The starting design was a 69-residue minibinder that sat with its small β-sheet against the sheet of its target, a bacterial DUF3240 domain-containing protein. All structures and binding effects described here were computed, and would need experiments to confirm them.

Target sequence: MNTEMNAPHDEQGAEWIRLNLVFPPALEDAVTGTLMTDITLPGFTLLHAEGHSSDFTHASIREQVRGRIDRRVLWVVIERERVDSLLAALRQRIASNDVRWWMEPVMAMGRLV

Starting binder sequence: SEEERREIERAIAELREEIAERKREAEEAGAGEEAISKMAVSMVTPSNYLVVVDASGKAYPYKLLPDSS

Predicted complex (target, then binder):
């Protein structure tokens, strides 16, 4: 039985996710600028990071500072239904395949007060 | 360092187990192959690595830099 159908009137049960974006520093302004133009978007968190080989297995060989690539990591919590439009807005300004993304479910959220 | 490498390897193993469980749960809930192929899980290690594992089991470590530099 497929009882998990979206309730047609489940507007209060909006599904929230954390969208993760990883991209090179050169794209920071384009990414953050796109996010800031959406007045309904909750804030985001931007972190600096260093990336390694995309395949970090036990076959990995030494990774020197030469193999570390500067990256930005951005987290934003949004409704699941808004992800496609946000990605589309990003694609309008960024034609690069250097932006990796994924989403993770948010179990619960709220303001402390 | 060798300690950081071991942390990442443990995180990858744990995340691979987690993604397999989440894929199983999604299949039981009726998710299609496309939706499952876009799944991923992540964690942050004690040495401040963000480790991501995608639905295919591929791992991506990122060292988080708490100070901007």
């Amino acid at each position: 039985m497929n009882t998990e159908m979206n309730a047609p009137h489940d507007e209060q049960g909006a599904e929230w996710i954390r969208l993760n974006l990883v991209f090179p520093p050169a794209l920071e302004d384009a990414v953050t600028g796109t996010l800031m133009t959406d007045i309904t978007l909750p804030g985001f968190t931007l972190l600096h990071a260093e990336g390694h080989s995309s395949d970090f297995t036990h076959a990995s060989i030494r990774e020197q500072v030469r193999g570390r690539i500067d990256r930005r990591v951005l987290w934003v919590v949004i409704e699941r239904e808004r992800v496609d439009s946000l990605l589309a807005a990003l694609r309008q300004r960024i034609a690069s395949n250097d932006v990796r993304w994924w989403m993770e479910p948010v179990m619960a959220m709220g303001r402390l007060v | 360092s060798e300690e950081e490498r071991r942390e990442i390897e443990r995180a990858i193993a744990e995340l691979r187990e987690e993604i397999a469980e989440r894929k199983r749960e999604a299949e039981e809930a009726g998710a299609g192959e496309e939706a499952i192929s876009k799944m991923a899980v992540s964690m942050v290690t004690p040495s401040n690595y963000l480790v991501v594992v995608d639905a295919s089991g591929k791992a991506y470590p990122y060292k988080l830099l708490p100070d901007s530099s």

The binder's third strand and the following loop ran along a target edge, with P61, K63 and L65 making backbone hydrogen bonds to target H52, E50 and H48, respectively. On the sheet face, binder A40, L50 and V52 gathered around target W102, while binder Y62 and L64 rested on target V22 and L47.

The first candidate combined V to P at position 52 with P to I at position 61, and predicted affinity rose sharply. Binder residue 52 still touched target W102, residue 61 kept its backbone bond and packing with target H52, and binder L50 gained target W75. Isoleucine suits a strand better than proline, which may have helped, but neither substitution was tested alone. The pair became the current lead.

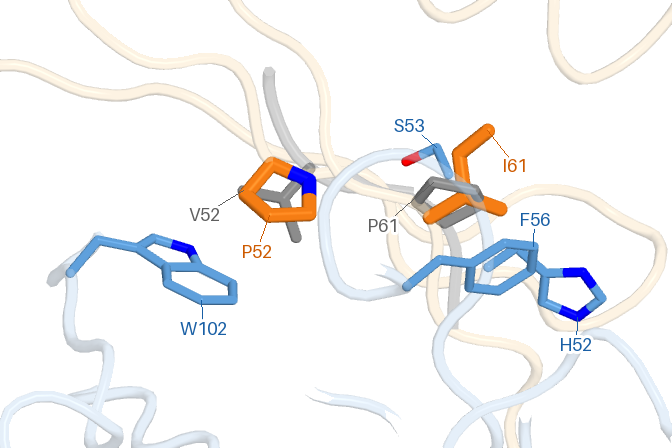
V to P at position 52 and P to I at position 61 near target H52, F56 and W102, with old side chains gray, new ones orange and target residues blue. The close-ups each come from a single predicted structure, whose polar contacts are dashed; the text goes by what most predictions agree on, which may be fewer bonds.

P to R at position 52, together with I to Y at position 61, underperformed the current lead in silico. Both positions kept their contacts, but the arginine brought a positive charge close to target R100. Repulsion was a plausible cause, though the tyrosine may have contributed.

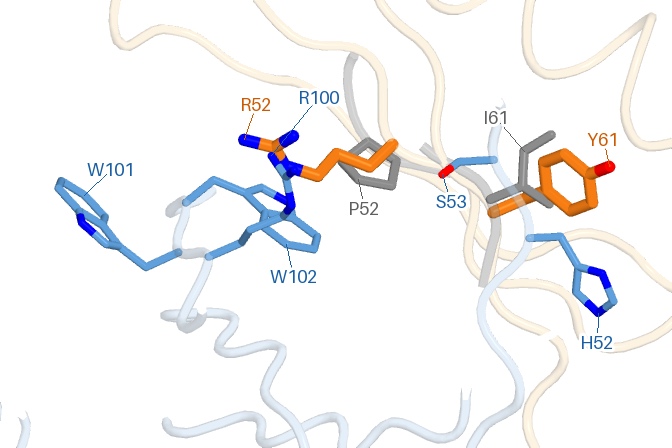
P to R at position 52 and I to Y at position 61, with target H52, R100 and W102.

Y to T at position 60 left predicted affinity about level, and the lead stood. Threonine on this third-strand site preserved a hydrogen bond to target R100 while giving up the ring's packing against it, suggesting that the packing was dispensable.

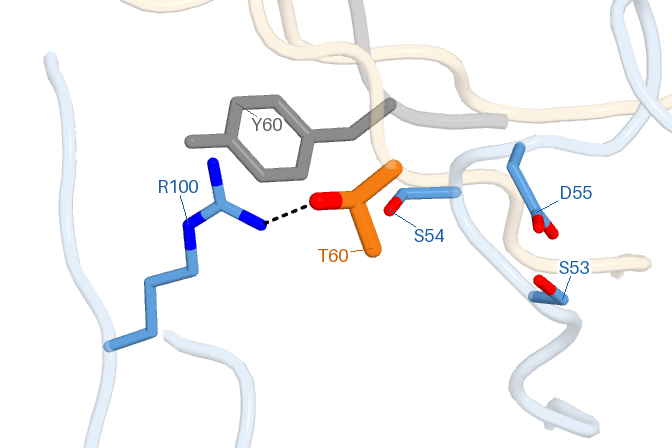
Y to T at position 60, beside target S54 and R100.

V to Y at position 44, in the first strand, was predicted to weaken binding greatly. Tyrosine touched target W75 as valine had, but binder L50, Y62 and L64 lost their respective contacts with target W75, R71 and L47. The larger ring probably pushed its neighbours off the target.

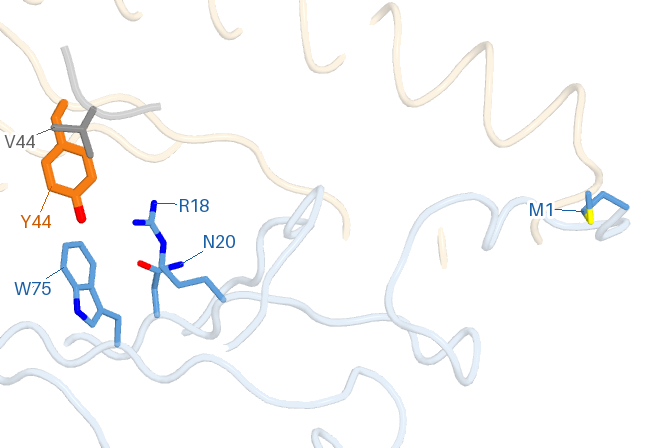
V to Y at position 44, near target R18, N20 and W75.

With P to A at position 52, the prediction hardly moved, and proline stayed. Alanine also reached target W102 from the second strand, so a small nonpolar group seemed sufficient, with no special need for the proline ring.

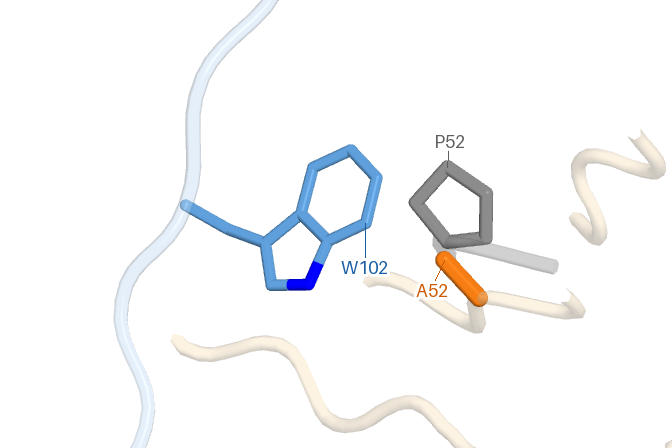
P to A at position 52, next to target W102.

Y to F at position 60 roughly matched the current lead in silico and was not retained. Removing the hydroxyl cost the hydrogen bond to target R100, but the ring still lay against that arginine and now touched target S54. Taken with the threonine result, this suggested that either packing or a hydrogen bond could serve here.

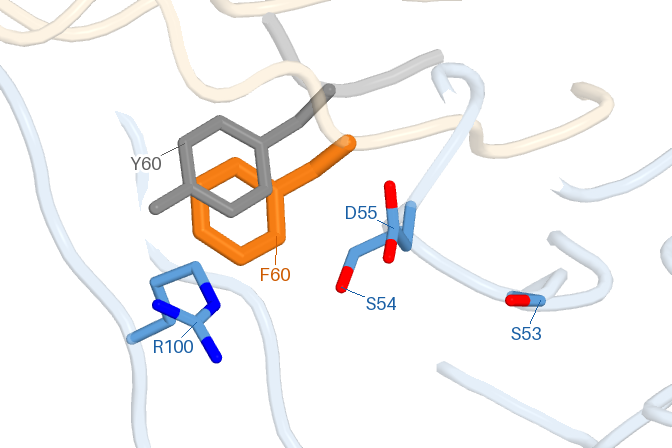
Y to F at position 60, with target S54 and R100.

Next came L to E at position 50, and predicted affinity fell steeply. Leucine had projected from the second strand onto target V73, W75 and W102; with glutamate, the binder could no longer be placed reliably. Stripping water from a carboxylate to bury it in so hydrophobic a patch would probably be costly.

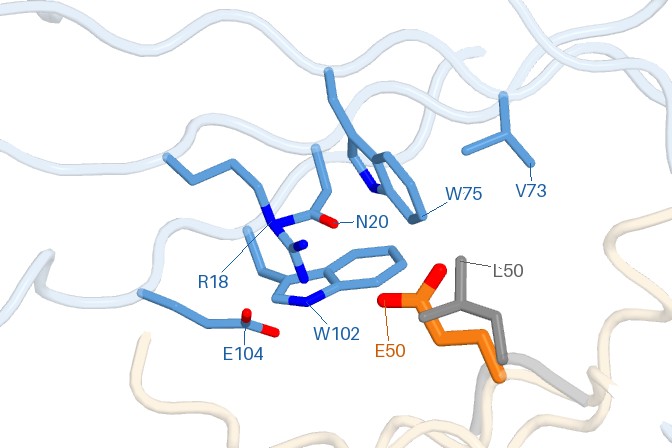
L to E at position 50, overlaid on the earlier design's pose beside target V73, W75 and W102.

A candidate pairing Y to K at position 60 with I to G at position 61 underperformed by a wide margin in silico. The old residues had engaged target R100 and H52, whereas the variant had no dependable binding mode. Lysine might have repelled the arginine, and glycine might have loosened the pairing strand, but their effects could not be separated.

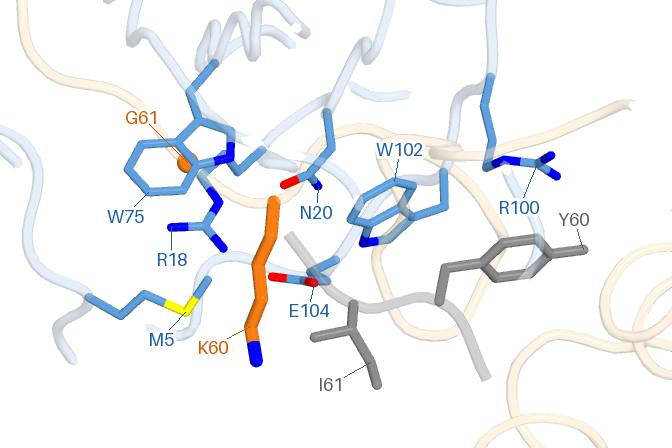
Y to K at position 60 and I to G at position 61, overlaid on the earlier design's pose with target R100 and W102.

L to E at position 64 was predicted to weaken binding severely. This third-strand leucine had lain against target L47 and W75, and the variant's position on the target was uncertain. As at position 50, a charge appeared to be a poor replacement for nonpolar packing.

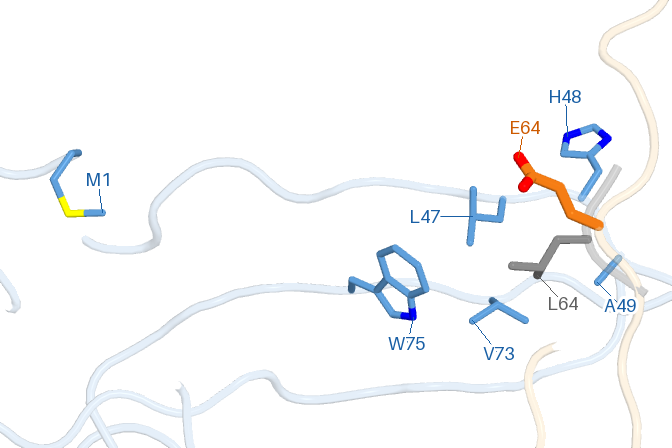
L to E at position 64, near target L47, V73 and W75.

I to V at position 8 outperformed the current lead in silico and was carried forward. Neither residue, in the binder's first helix, made a lasting contact with the target, so the interface did not explain the gain.

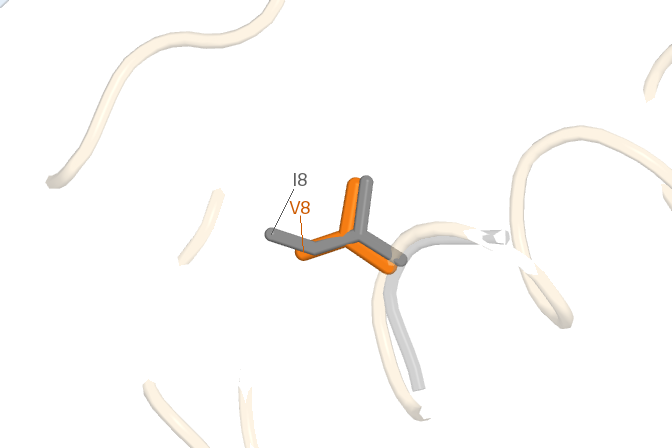
I to V at position 8, with no target residue near enough to show.

L to V at position 65 made little difference to predicted affinity, and leucine remained. In the loop after the third strand, valine kept the backbone bond to target H48 and the packing along H48, A49 and E50. Binder D67 also came against target H48, without evident benefit.

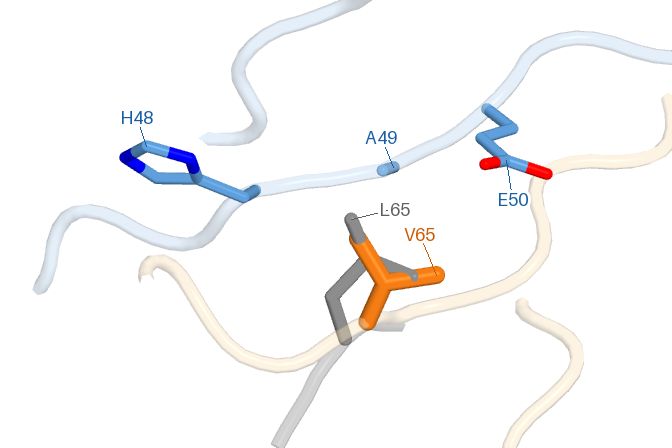
L to V at position 65, alongside target H48, A49 and E50.

When Y to F at position 62 was combined with L to P at position 64, predicted affinity fell far below the lead's. The tyrosine had touched target V22, G51 and R71 and hydrogen-bonded to R100, while the leucine had covered target L47 and V73. No trustworthy arrangement emerged for the variant. Proline lacks an amide hydrogen and may have distorted the strand, although the lost hydroxyl could also have mattered.

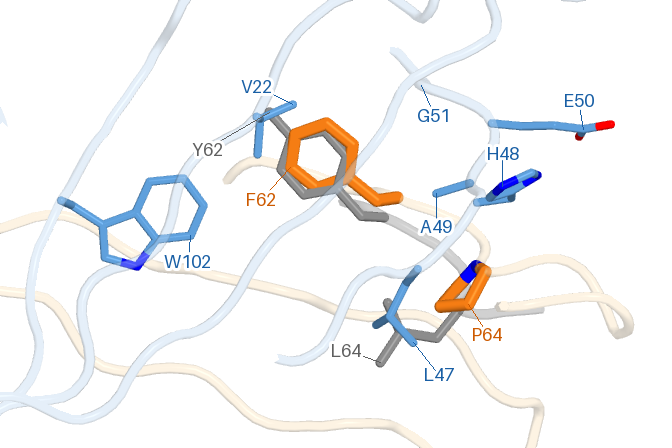
Y to F at position 62 and L to P at position 64, with target V22, L47 and G51.

L to W at position 50 was predicted to strengthen binding, and this candidate became the current lead. The indole retained leucine's contacts with target V73, W75 and W102 and extended to N20 and V22, apparently covering the patch more completely. Binder K38 gained packing against target W101 and a backbone bond to M103. At target W102, binder A40 gained contact while binder S42 lost its packing and hydrogen bond.

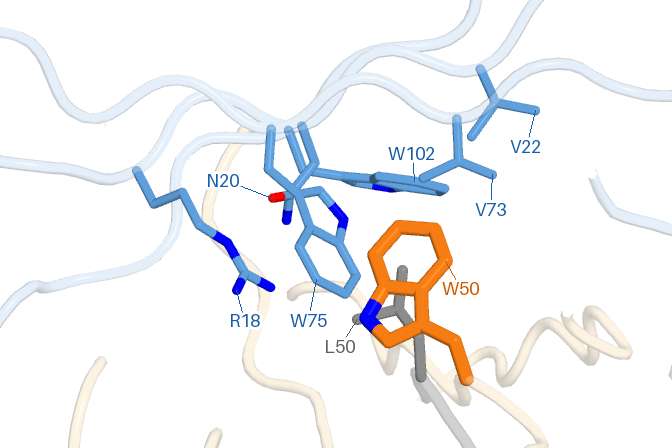
L to W at position 50, among target N20, V22, V73, W75 and W102.

L to I at position 65 was essentially neutral in silico and was set aside. Isoleucine reproduced leucine's backbone bond and its packing along target H48 to E50. As with valine, the exact aliphatic shape seemed unimportant.

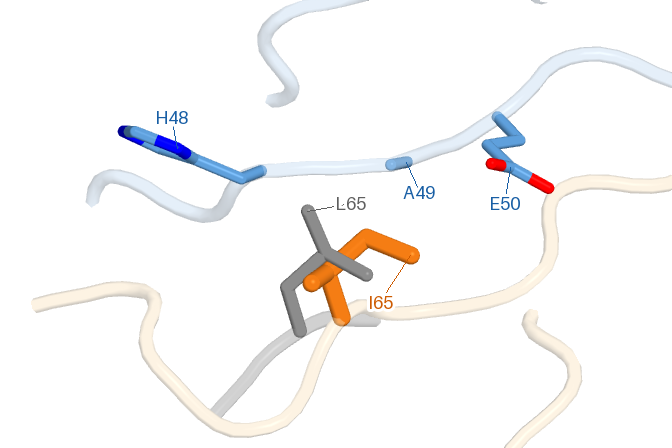
L to I at position 65, beside target H48, A49 and E50.

Y to N at position 62 brought a large fall in predicted affinity. The ring had rested on target V22 and G51, and without it the modelled complex was poorly defined. A short polar amide presumably could not cover the same surface, and asparagine is also less at home in a strand.

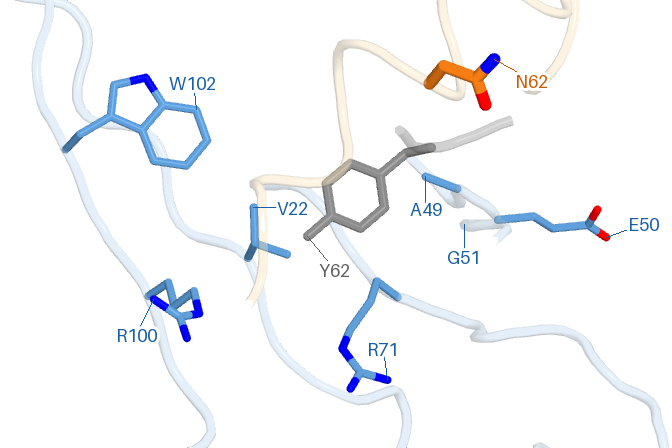
Y to N at position 62, near target V22, G51 and R71.

A to V at position 40 underperformed heavily in silico. The first-strand alanine had touched target W102 and made a backbone bond to M103. Valine touched target W102 and E104, but both it and binder K38 lacked the lead's backbone bonds to target M103. The branched side chain likely held the two backbones apart.

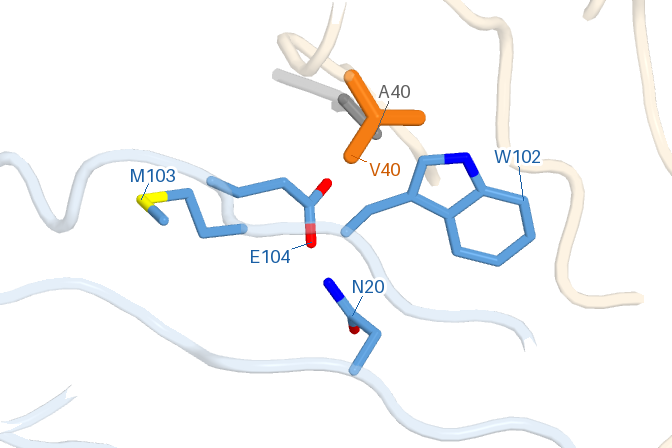
A to V at position 40, with target W102, M103 and E104.

L to E at position 64, now made in the lead carrying V8 and W50, was again predicted to weaken binding greatly. Where leucine had settled against target L47, glutamate only grazed L47, H48 and A49. The larger residue at binder position 50 apparently could not compensate for that lost packing.

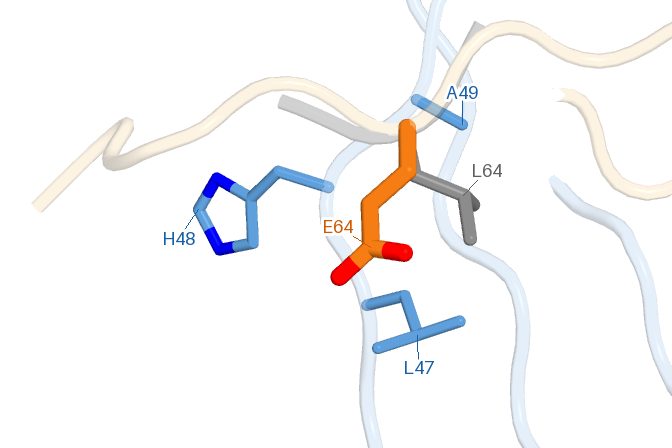
L to E at position 64, next to target L47, H48 and A49.

The best design overall carried four substitutions: I to V at position 8, L to W at position 50, V to P at position 52 and P to I at position 61. It far outperformed the starting design in silico, and its interface was predicted with confidence.

Final binder sequence: SEEERREVERAIAELREEIAERKREAEEAGAGEEAISKMAVSMVTPSNYWVPVDASGKAYIYKLLPDSS

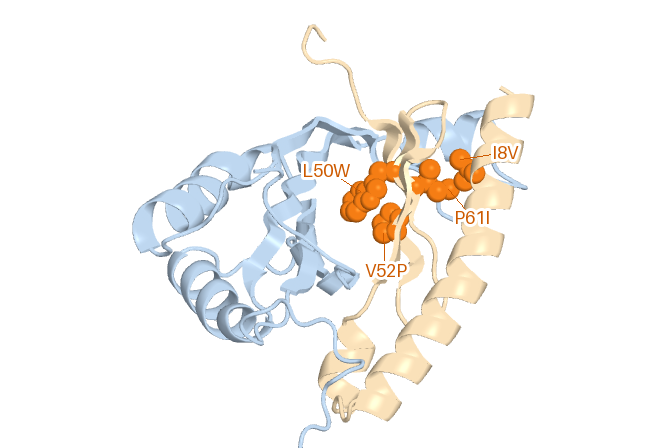
The final complex, with the target pale blue, the binder pale orange and side chains that differ from the start as orange spheres.

Against this target, the predictions favored backbone pairing on both sides of a hydrophobic centre. Binder residues 61, 63 and 65 paired with target H52, E50 and H48, and binder residues 38 and 40 with target M103. Between them, the preferred binder side chains were tryptophan at 50 over the target's two tryptophans, tyrosine at 62 and leucine at 64. Compact residues suited the neighbouring sites: alanine at 40, valine at 44, and proline or alanine at 52. Position 60 tolerated tyrosine, phenylalanine or threonine, and position 65 any of the branched aliphatics. The predictions argued against acidic residues at 50 or 64, a short polar residue at 62, and extra bulk at 40 or 44. Less certainly, because those substitutions came in pairs, they also disfavored positive charge near target R100 and glycine or proline in the binder's third strand.